The target was a DUF3658 domain-containing protein from Collinsella intestinalis, possibly a single domain of it.

Target sequence: MSRIEGVFKADREKSWNEFHERLSAVDGEIRAWSTNATHEKLALCYTCSILHTHSLKLLVLERKYPENMDWDKPFPITTTRIHLVDCRSCANEWNEVVAAERDVFDRRIRICENNRIKSVSENHFDLFIRDYLTKCKLDDGDVYTMLPFLMTDEIERMTGNLILPEFFSIRLCRIFGYDRNPWCPTVGVW

Its site was broad, taking in a strand (E29 to S34), helical surfaces around F19, H39 and Y46, and a largely hydrophobic stretch from L162 to F167. The binder was a 63-residue miniprotein with two strands and two helices.

Starting binder: MVISILFVYSYDFLYNLFFGGDDDDDARPPFSFVPADDLTEEEVNEIRSESRRAVLRVAALRL

Backbone model:
């Protein structure tokens, strides 16, 4: 608990400088807790891009969420395996991610699929969204209000990827034909 | 074995991942780290759960 609070209160720049200092002092193995979730894979790829000579031991935790996941509890981890990470391959993957950010002609999002970060079109989840809408009680005001968060929870349960509710709110606006975003007014409509 | 690490993600990092906002990524670290040399699997999972809750709490405040 206190370590967790300390992480969220820490000066982010000071924490990052300490991270770089610890990395440059390593003369053995680096062990990273990670998953196939996009954001965790990205952090691993970035870390590899600033490492030059070390093999990472990766503790890959296979995520299996129960259908009735209680998000107020720690994640249930059903499998732990240690895998050696190909640092050069992950560093190259980071470079590919950075290069893709300069593509101004296509609004793309990133997912992790088959342990690779891929850029997909903004409508990648539209089939999931339409299917989800057929299964939920849209006339329940609580369901409608929480719809982007419910979709975030379901995608994370299915794939382990944390896709922000704002993204789903934008896609919902496109699917419903809304001119204004009723869930995230500051994000708007794309 | 010399070092174990755990990454903690902010709302801003995930927002920029999906929306390609400002180019402040170069000026700020993309995430925080937690030295994990003495963490149990249960403690790692607690940190992950709290990180998720913190991210979604910020998302909820923007509604």
């Amino acid at each position: 608990m206190s370590r967790i609070e300390g992480v969220f209160k820490a000066d982010r720049e000071k924490s990052w400088n300490e991270f770089h200092e610890r990395l440059s002092a390593v003369d053995g193995e680096i062990r990273a807790w990670s998953t196939n979730a996009t954001h965790e894979k990205l952090a691993l790829c970035y870390t590899c891009s600033i490492l030059h000579t070390h093999s990472l031991k990766l503790l890959v935790l296979e995520r299996k969420y129960p259908e009735n996941m209680d998000w107020d509890k720690p994640f249930p981890i059903t499998t732990t395996r240690i895998h050696l990470v190909d640092c050069r391959s992950c560093a190259n993957e980071w470079n590919e991610v950075v290069a893709a950010e300069r593509d101004v002609f296509d609004r793309r999002i990133r997912i992790c699929e088959n342990n690779r970060i891929k850029s997909v079109s903004e409508n990648h989840f539209d089939l999931f969204i339409r299917d989800y809408l057929t299964k939920c009680k849209l006339d329940d005001g609580d369901v409608y209000t929480m719809l982007p968060f419910l979709m975030t929870d379901e995608i994370e349960r299915m794939t382990g990827n944390l896709i922000l509710p704002e993204f789903f709110s934008i896609r919902l606006c496109r699917i419903f034909g809304y001119d204004r975003n009723p869930w995230c007014p500051t994000v708007g409509v794309w | 074995m010399v070092i174990s690490i755990l990454f903690v993600y902010s709302y801003d990092f995930l927002y920029n991942l999906f929306f390609g906002g400002d180019d402040d990524d170069d000026a700020r670290p993309p995430f925080s780290f937690v030295p994990a040399d003495d963490l149990t699997e249960e403690e790692v999972n607690e940190i992950r759960s709290e990180s998720r809750r913190a991210v979604l709490r910020v998302a909820a405040l923007r509604l």

Each round modified the baseline, meaning the best design so far. All structures and outcomes here came from a structural model, so they are plausible predictions that remain unverified.

## Round 1: L17Q

With L17Q, predicted binding held steady. In the binder's first helix, leucine had packed against target T38, L42 and R110, whereas glutamine only grazed L42. That packing was apparently dispensable. The starting design remained the baseline.

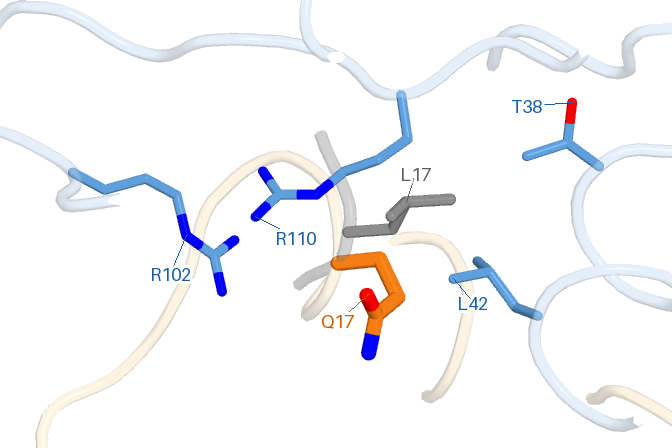
L17Q near target T38, L42 and R110, with the old side chain gray, the new one orange and target residues blue. The close-ups each come from a single predicted structure, whose polar contacts are dashed; the discussion ignores those that don't recur across predictions.

## Round 2: L17Q/P35V/S49R

For L17Q/P35V/S49R, predicted binding to the target was higher. This time Q17 hydrogen-bonded to the backbone of target R110. V35, in the second strand, only brushed target F8 and R22, while R49, in the second helix, packed on target F75 without serine's backbone hydrogen bond. Since L17Q alone had been neutral, the gain presumably needed at least one of the others. All three were carried forward.

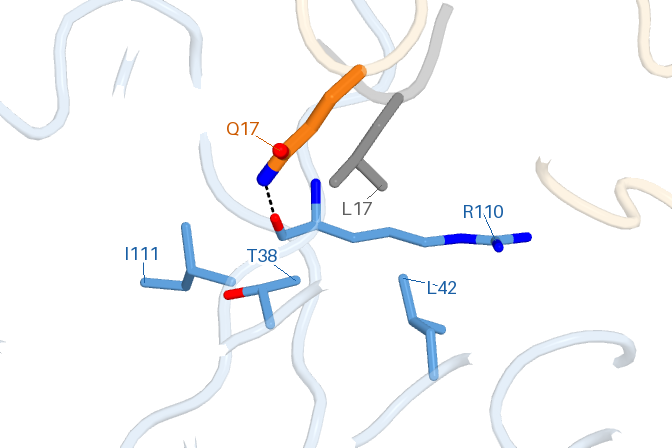
L17Q beside target T38, L42, R110 and I111.

## Round 3: Y9L/F18Y

Against the target, Y9L/F18Y made for a better predicted binder. Loop residue L9 kept tyrosine's packing on target H39 and L162 but gave up hydrogen bonds to Y65 and E156. Y18, in the first helix, stayed against target I109 and F167 and lost I163. These contacts offered no obvious explanation, and neither substitution was isolated. Both joined the baseline.

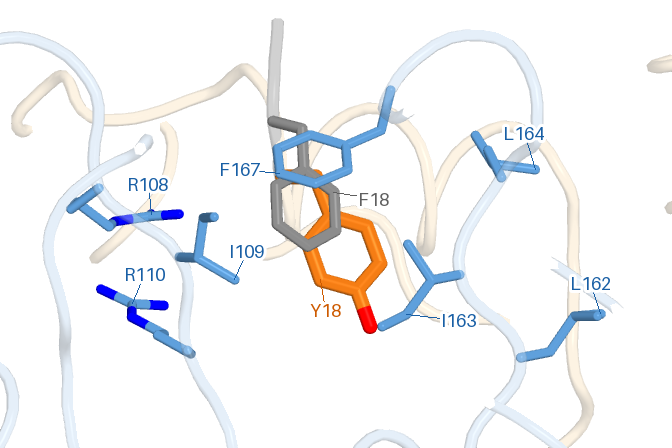
F18Y among target I109, I163 and F167.

## Round 4: V44M

The predicted result for V44M was a setback. Both side chains packed on target W33 from the second helix, but binder L39 and E41 lost their hold on that tryptophan. The longer methionine may have crowded its neighbors, and valine was kept.

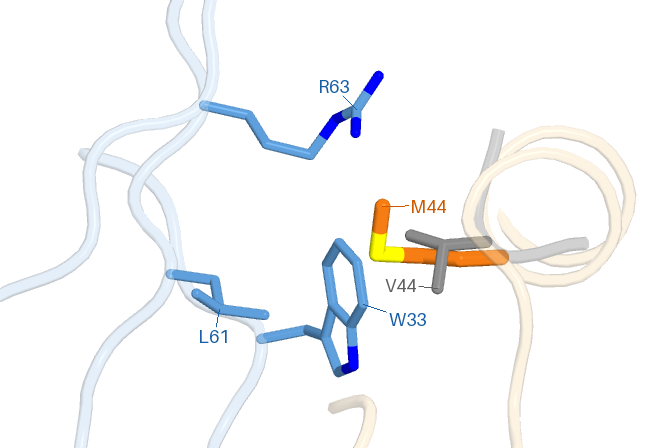
V44M with target W33, L61 and R63.

## Round 5: F19L

Introducing F19L raised the binder's predicted affinity. In the first helix, phenylalanine had packed on target E166, I170 and W190. Leucine lay against E166 and F167, and its backbone hydrogen-bonded to target R107. Binder F31 also reached target W94. Removing the bulky ring may have let this region settle, and F19L was carried forward.

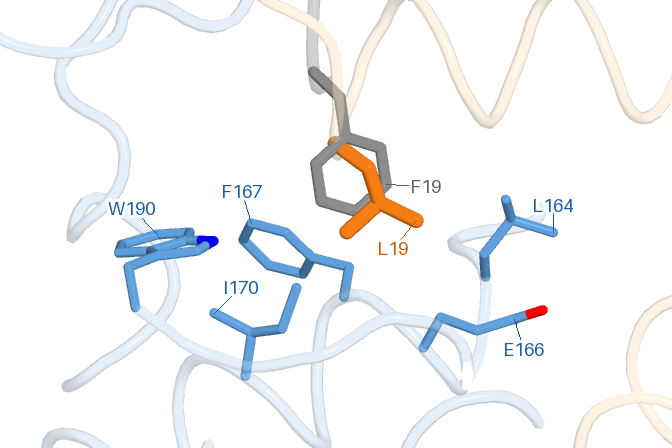
F19L near target E166, F167, I170 and W190.

## Round 6: L9P

The L9P variant's modelled grip was looser than the baseline's. Proline still touched target H39 but not L162, and binder F31 lost target L42 and W94. A shorter side chain and a constrained backbone could both have disturbed the loop. Leucine stayed.

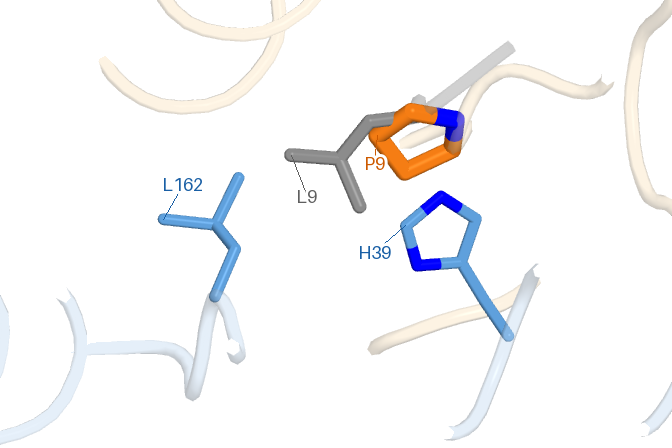
L9P beside target H39 and L162.

## Round 7: R48L/R52G

With R48L/R52G, predicted binding weakened sharply. These second-helix arginines had formed salt bridges, R48 with target E40 and R52 with target E156, and R52 had also packed on W71. L48 merely packed on target R63, and G52 made almost no contact. Losing both bridges probably hurt, and glycine may also have destabilized the helix. The pair was dropped.

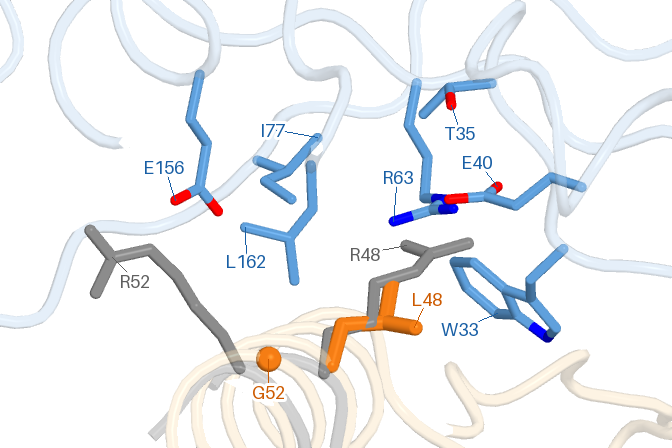
R48L/R52G with target E40, R63, E156 and L162.

## Round 8: A27L/R28V

For A27L/R28V, computed binding was steady. Loop position 27 bonded to target R110 through its backbone, which leucine could do as well as alanine. V28 kept arginine's contact with target Y46 but lost W16, at no evident cost. The baseline was unchanged.

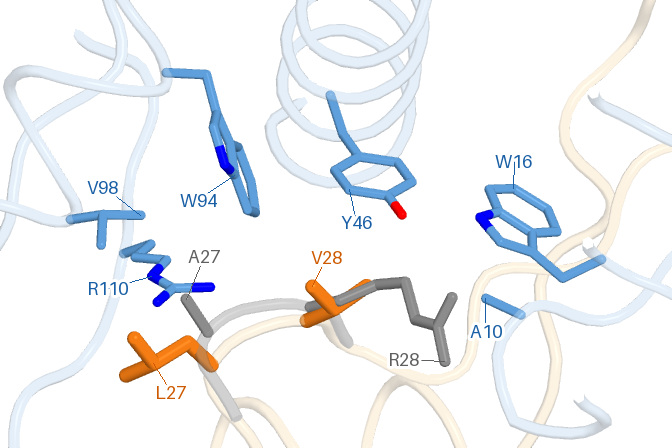
A27L/R28V near target W16, Y46 and R110.

## Round 9: L19G/L39I/A59V

L19G/L39I/A59V made for an essentially unchanged binder in the model. G19 lost leucine's packing on target E166 and F167. I39 traded packing on target W33 for a backbone hydrogen bond, and V59 touched target P165 as alanine had. Unless those two compensated, leucine's earlier advantage may have come mostly from removing the ring. None was adopted.

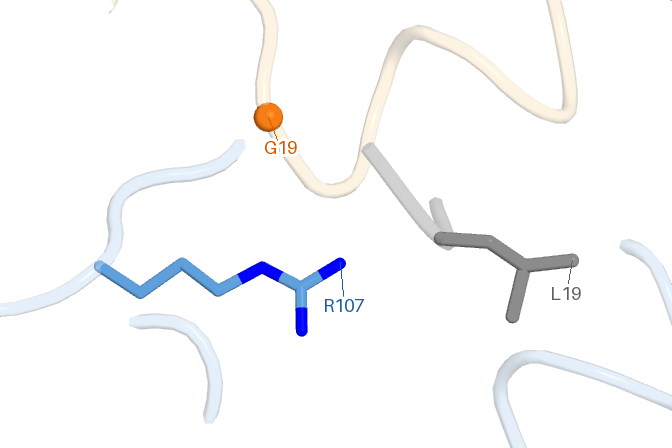
L19G near target R107, with the old binder laid onto the new pose.

## Round 10: V35P/R48M

V35P/R48M came out as a predicted setback. P35 kept target R22 but lost F19, and M48 packed on target T35 instead of forming a salt bridge with E40. The binder also shifted position. Either the missing charge or proline in a strand could have been responsible, and both were discarded.

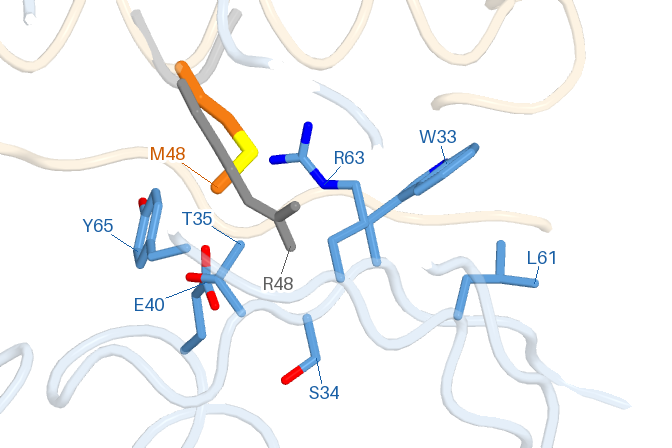
R48M among target T35, E40 and R63.

## Round 11: P29K

Introducing P29K left predicted affinity about where it was. Proline had packed on target W94, while lysine lay against W16 and Y46. Binder R28 gained a salt bridge to target E101 as binder Q17 lost its hold on target R110. These trades may have cancelled out, and proline stayed.

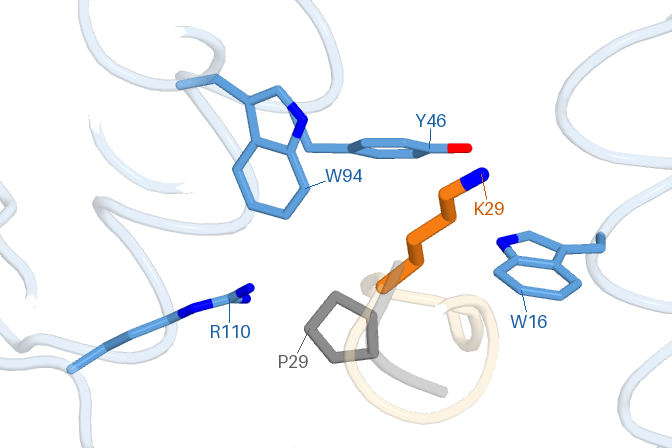
P29K near target W16, Y46 and W94.

## Round 12: D24A

The D24A variant's predicted grip was no tighter or looser than before. Neither residue at this loop position had a lasting contact with the target, which likely explains why the charge mattered little. The baseline stood.

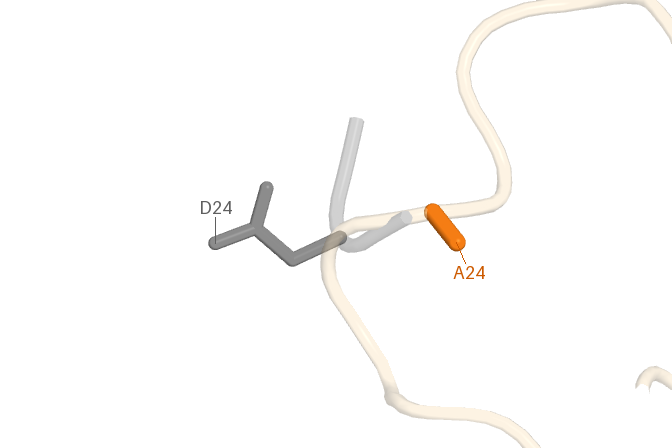
D24A, with the old binder laid onto the new pose and no target residue close enough to draw.

## Round 13: L9S/A27E/R28Q

With L9S/A27E/R28Q, modelled binding weakened. S9 gained a backbone hydrogen bond to target H39 but lost L162. E27 lacked alanine's bond to target R110, and Q28 moved from target W16 and Y46 to R12. The lost L162 contact echoed L9P, though any of the three could have contributed. None was kept.

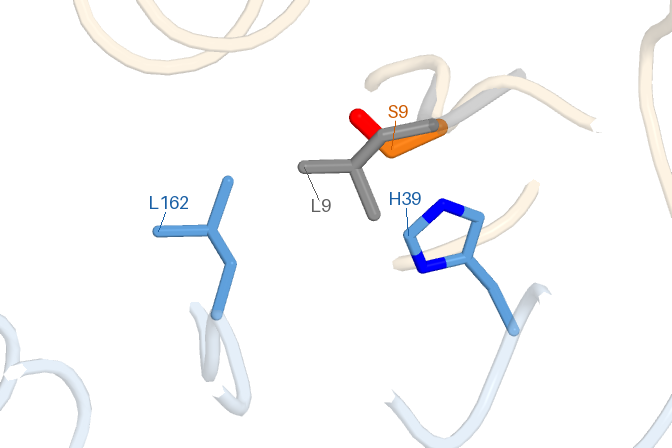
L9S with target H39 and L162.

## Round 14: L9Y/Y18F

For L9Y/Y18F, predicted binding was far lower. This reversal of round 3 left both positions touching the same target residues as in the baseline, so their own contacts did not explain the drop. Elsewhere, binder F31 lost target L42 and W94, hinting at an indirect effect. L9 and Y18 were retained.

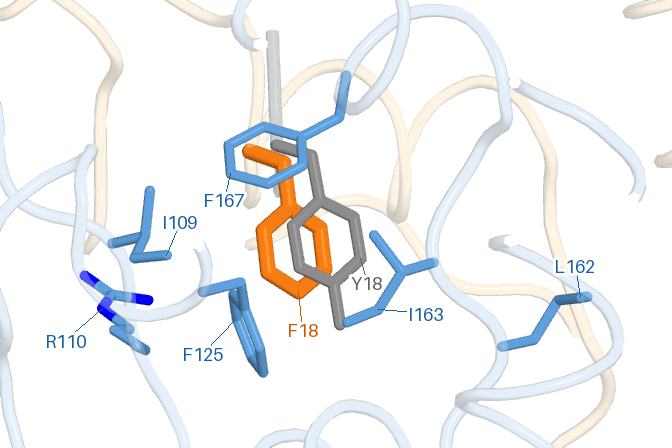
Y18F among target I109, I163 and F167.

## Round 15: I5A

Against the target, I5A made for a worse predicted binder. In the first strand, alanine preserved the backbone hydrogen bonds to target R31 and W33 but lost isoleucine's packing on I30 and A32. The strand pairing apparently benefited from hydrophobic bulk as well, so isoleucine stayed.

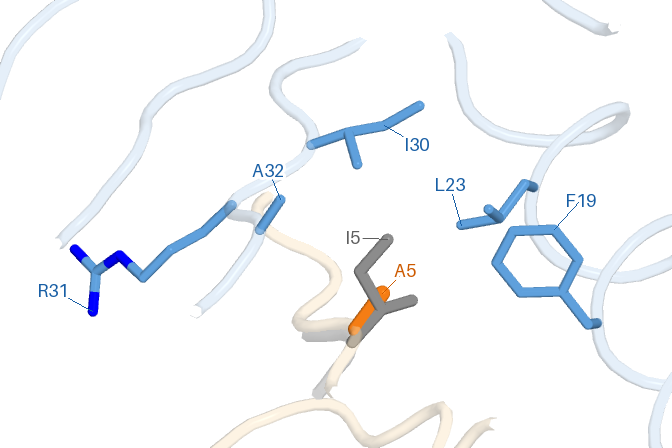
I5A beside target I30, R31 and A32.

## Round 16: F13V/D38W

In the model, F13V/D38W was a neutral change. V13, in the first helix, gave up most of phenylalanine's packing on target H39 and L42. Loop residue W38 reached target R31, where aspartate had had no stable partner. The gain may have offset the loss, or both may have been minor. Neither was adopted.

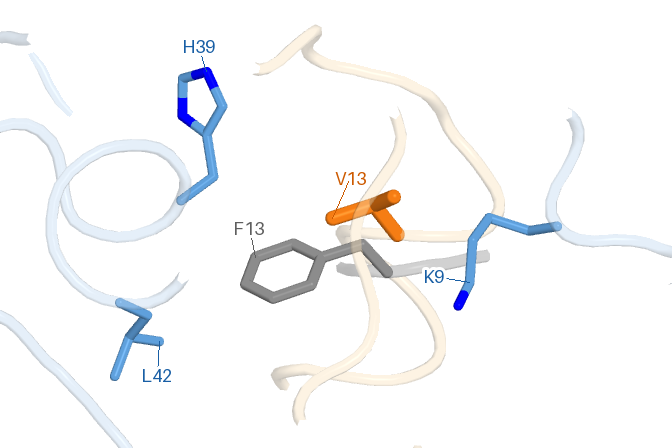
F13V near target K9, H39 and L42.

## Round 17: F33L/R48H

Introducing F33L/R48H lowered predicted affinity. L33 still packed on target W16 and F19 from the second strand, while H48 replaced the salt bridge with hydrogen bonds to target E40 and R63. Every replacement of R48 had now fared worse, suggesting that its charge mattered, although none came alone. The baseline was kept.

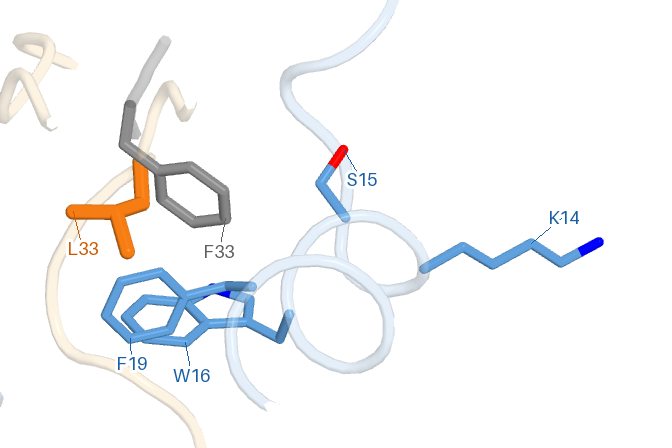
F33L beside target W16 and F19.

## Round 18: L19H/F33N

The L19H/F33N variant's predicted grip was much looser. H19 hydrogen-bonded to target E166 and, like the original phenylalanine, touched W190. N33 kept target F19 but lost W16. A ring back at 19 and a polar residue facing aromatics were both plausible causes, and the pair was dropped.

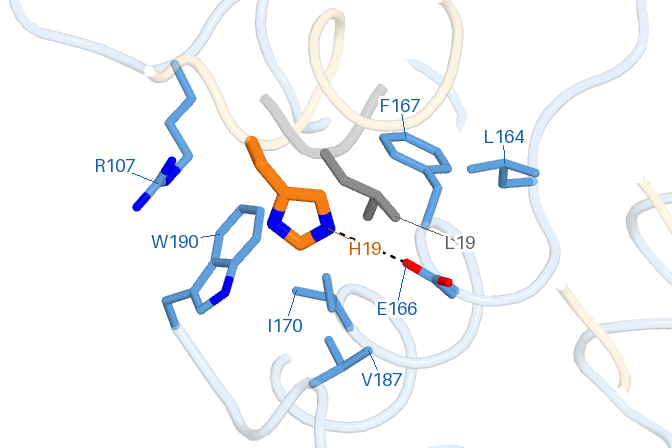
L19H among target R107, E166 and W190.

## What the predictions favored

The best design was the one from round 5, carrying Y9L/L17Q/F18Y/F19L/P35V/S49R. It was predicted to bind far better than the start, with a confidently modelled interface.

Final binder: MVISILFVLSYDFLYNQYLGGDDDDDARPPFSFVVADDLTEEEVNEIRRESRRAVLRVAALRL

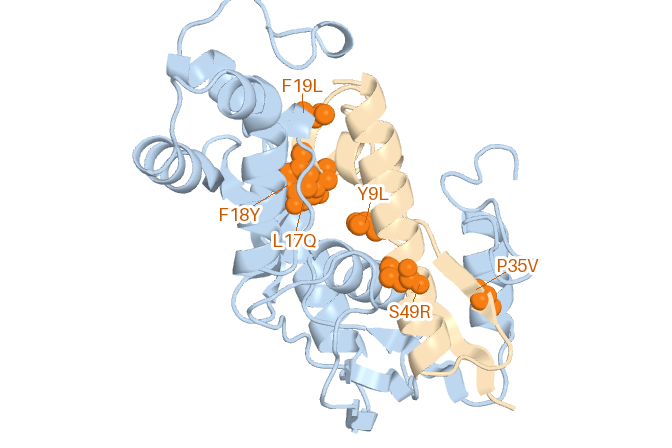
The final complex, with the target pale blue, the binder pale orange and side chains that differ from the start as orange spheres.

The predictions favored a binder strand paired with target E29 to W33, with isoleucine at binder position 5 and compact valine at 44 against target W33. They favored binder L9 spanning target H39 and L162, together with Y18, and a non-aromatic residue at 19. Binder F31 and F33 covered the target's aromatic patch, and every variant that lost F31's contact with target W94 was predicted to bind worse. Arginines at binder 48 and 52 suited target E40 and E156, though the evidence for these and for F33 came only from combined substitutions.

Binder positions 17, 24 and 29 looked tolerant. The predictions argued against trimming I5, lengthening V44, putting proline at 9, restoring Y9 with F18, or trading the salt bridges and hydrophobic packing for hydrogen bonds.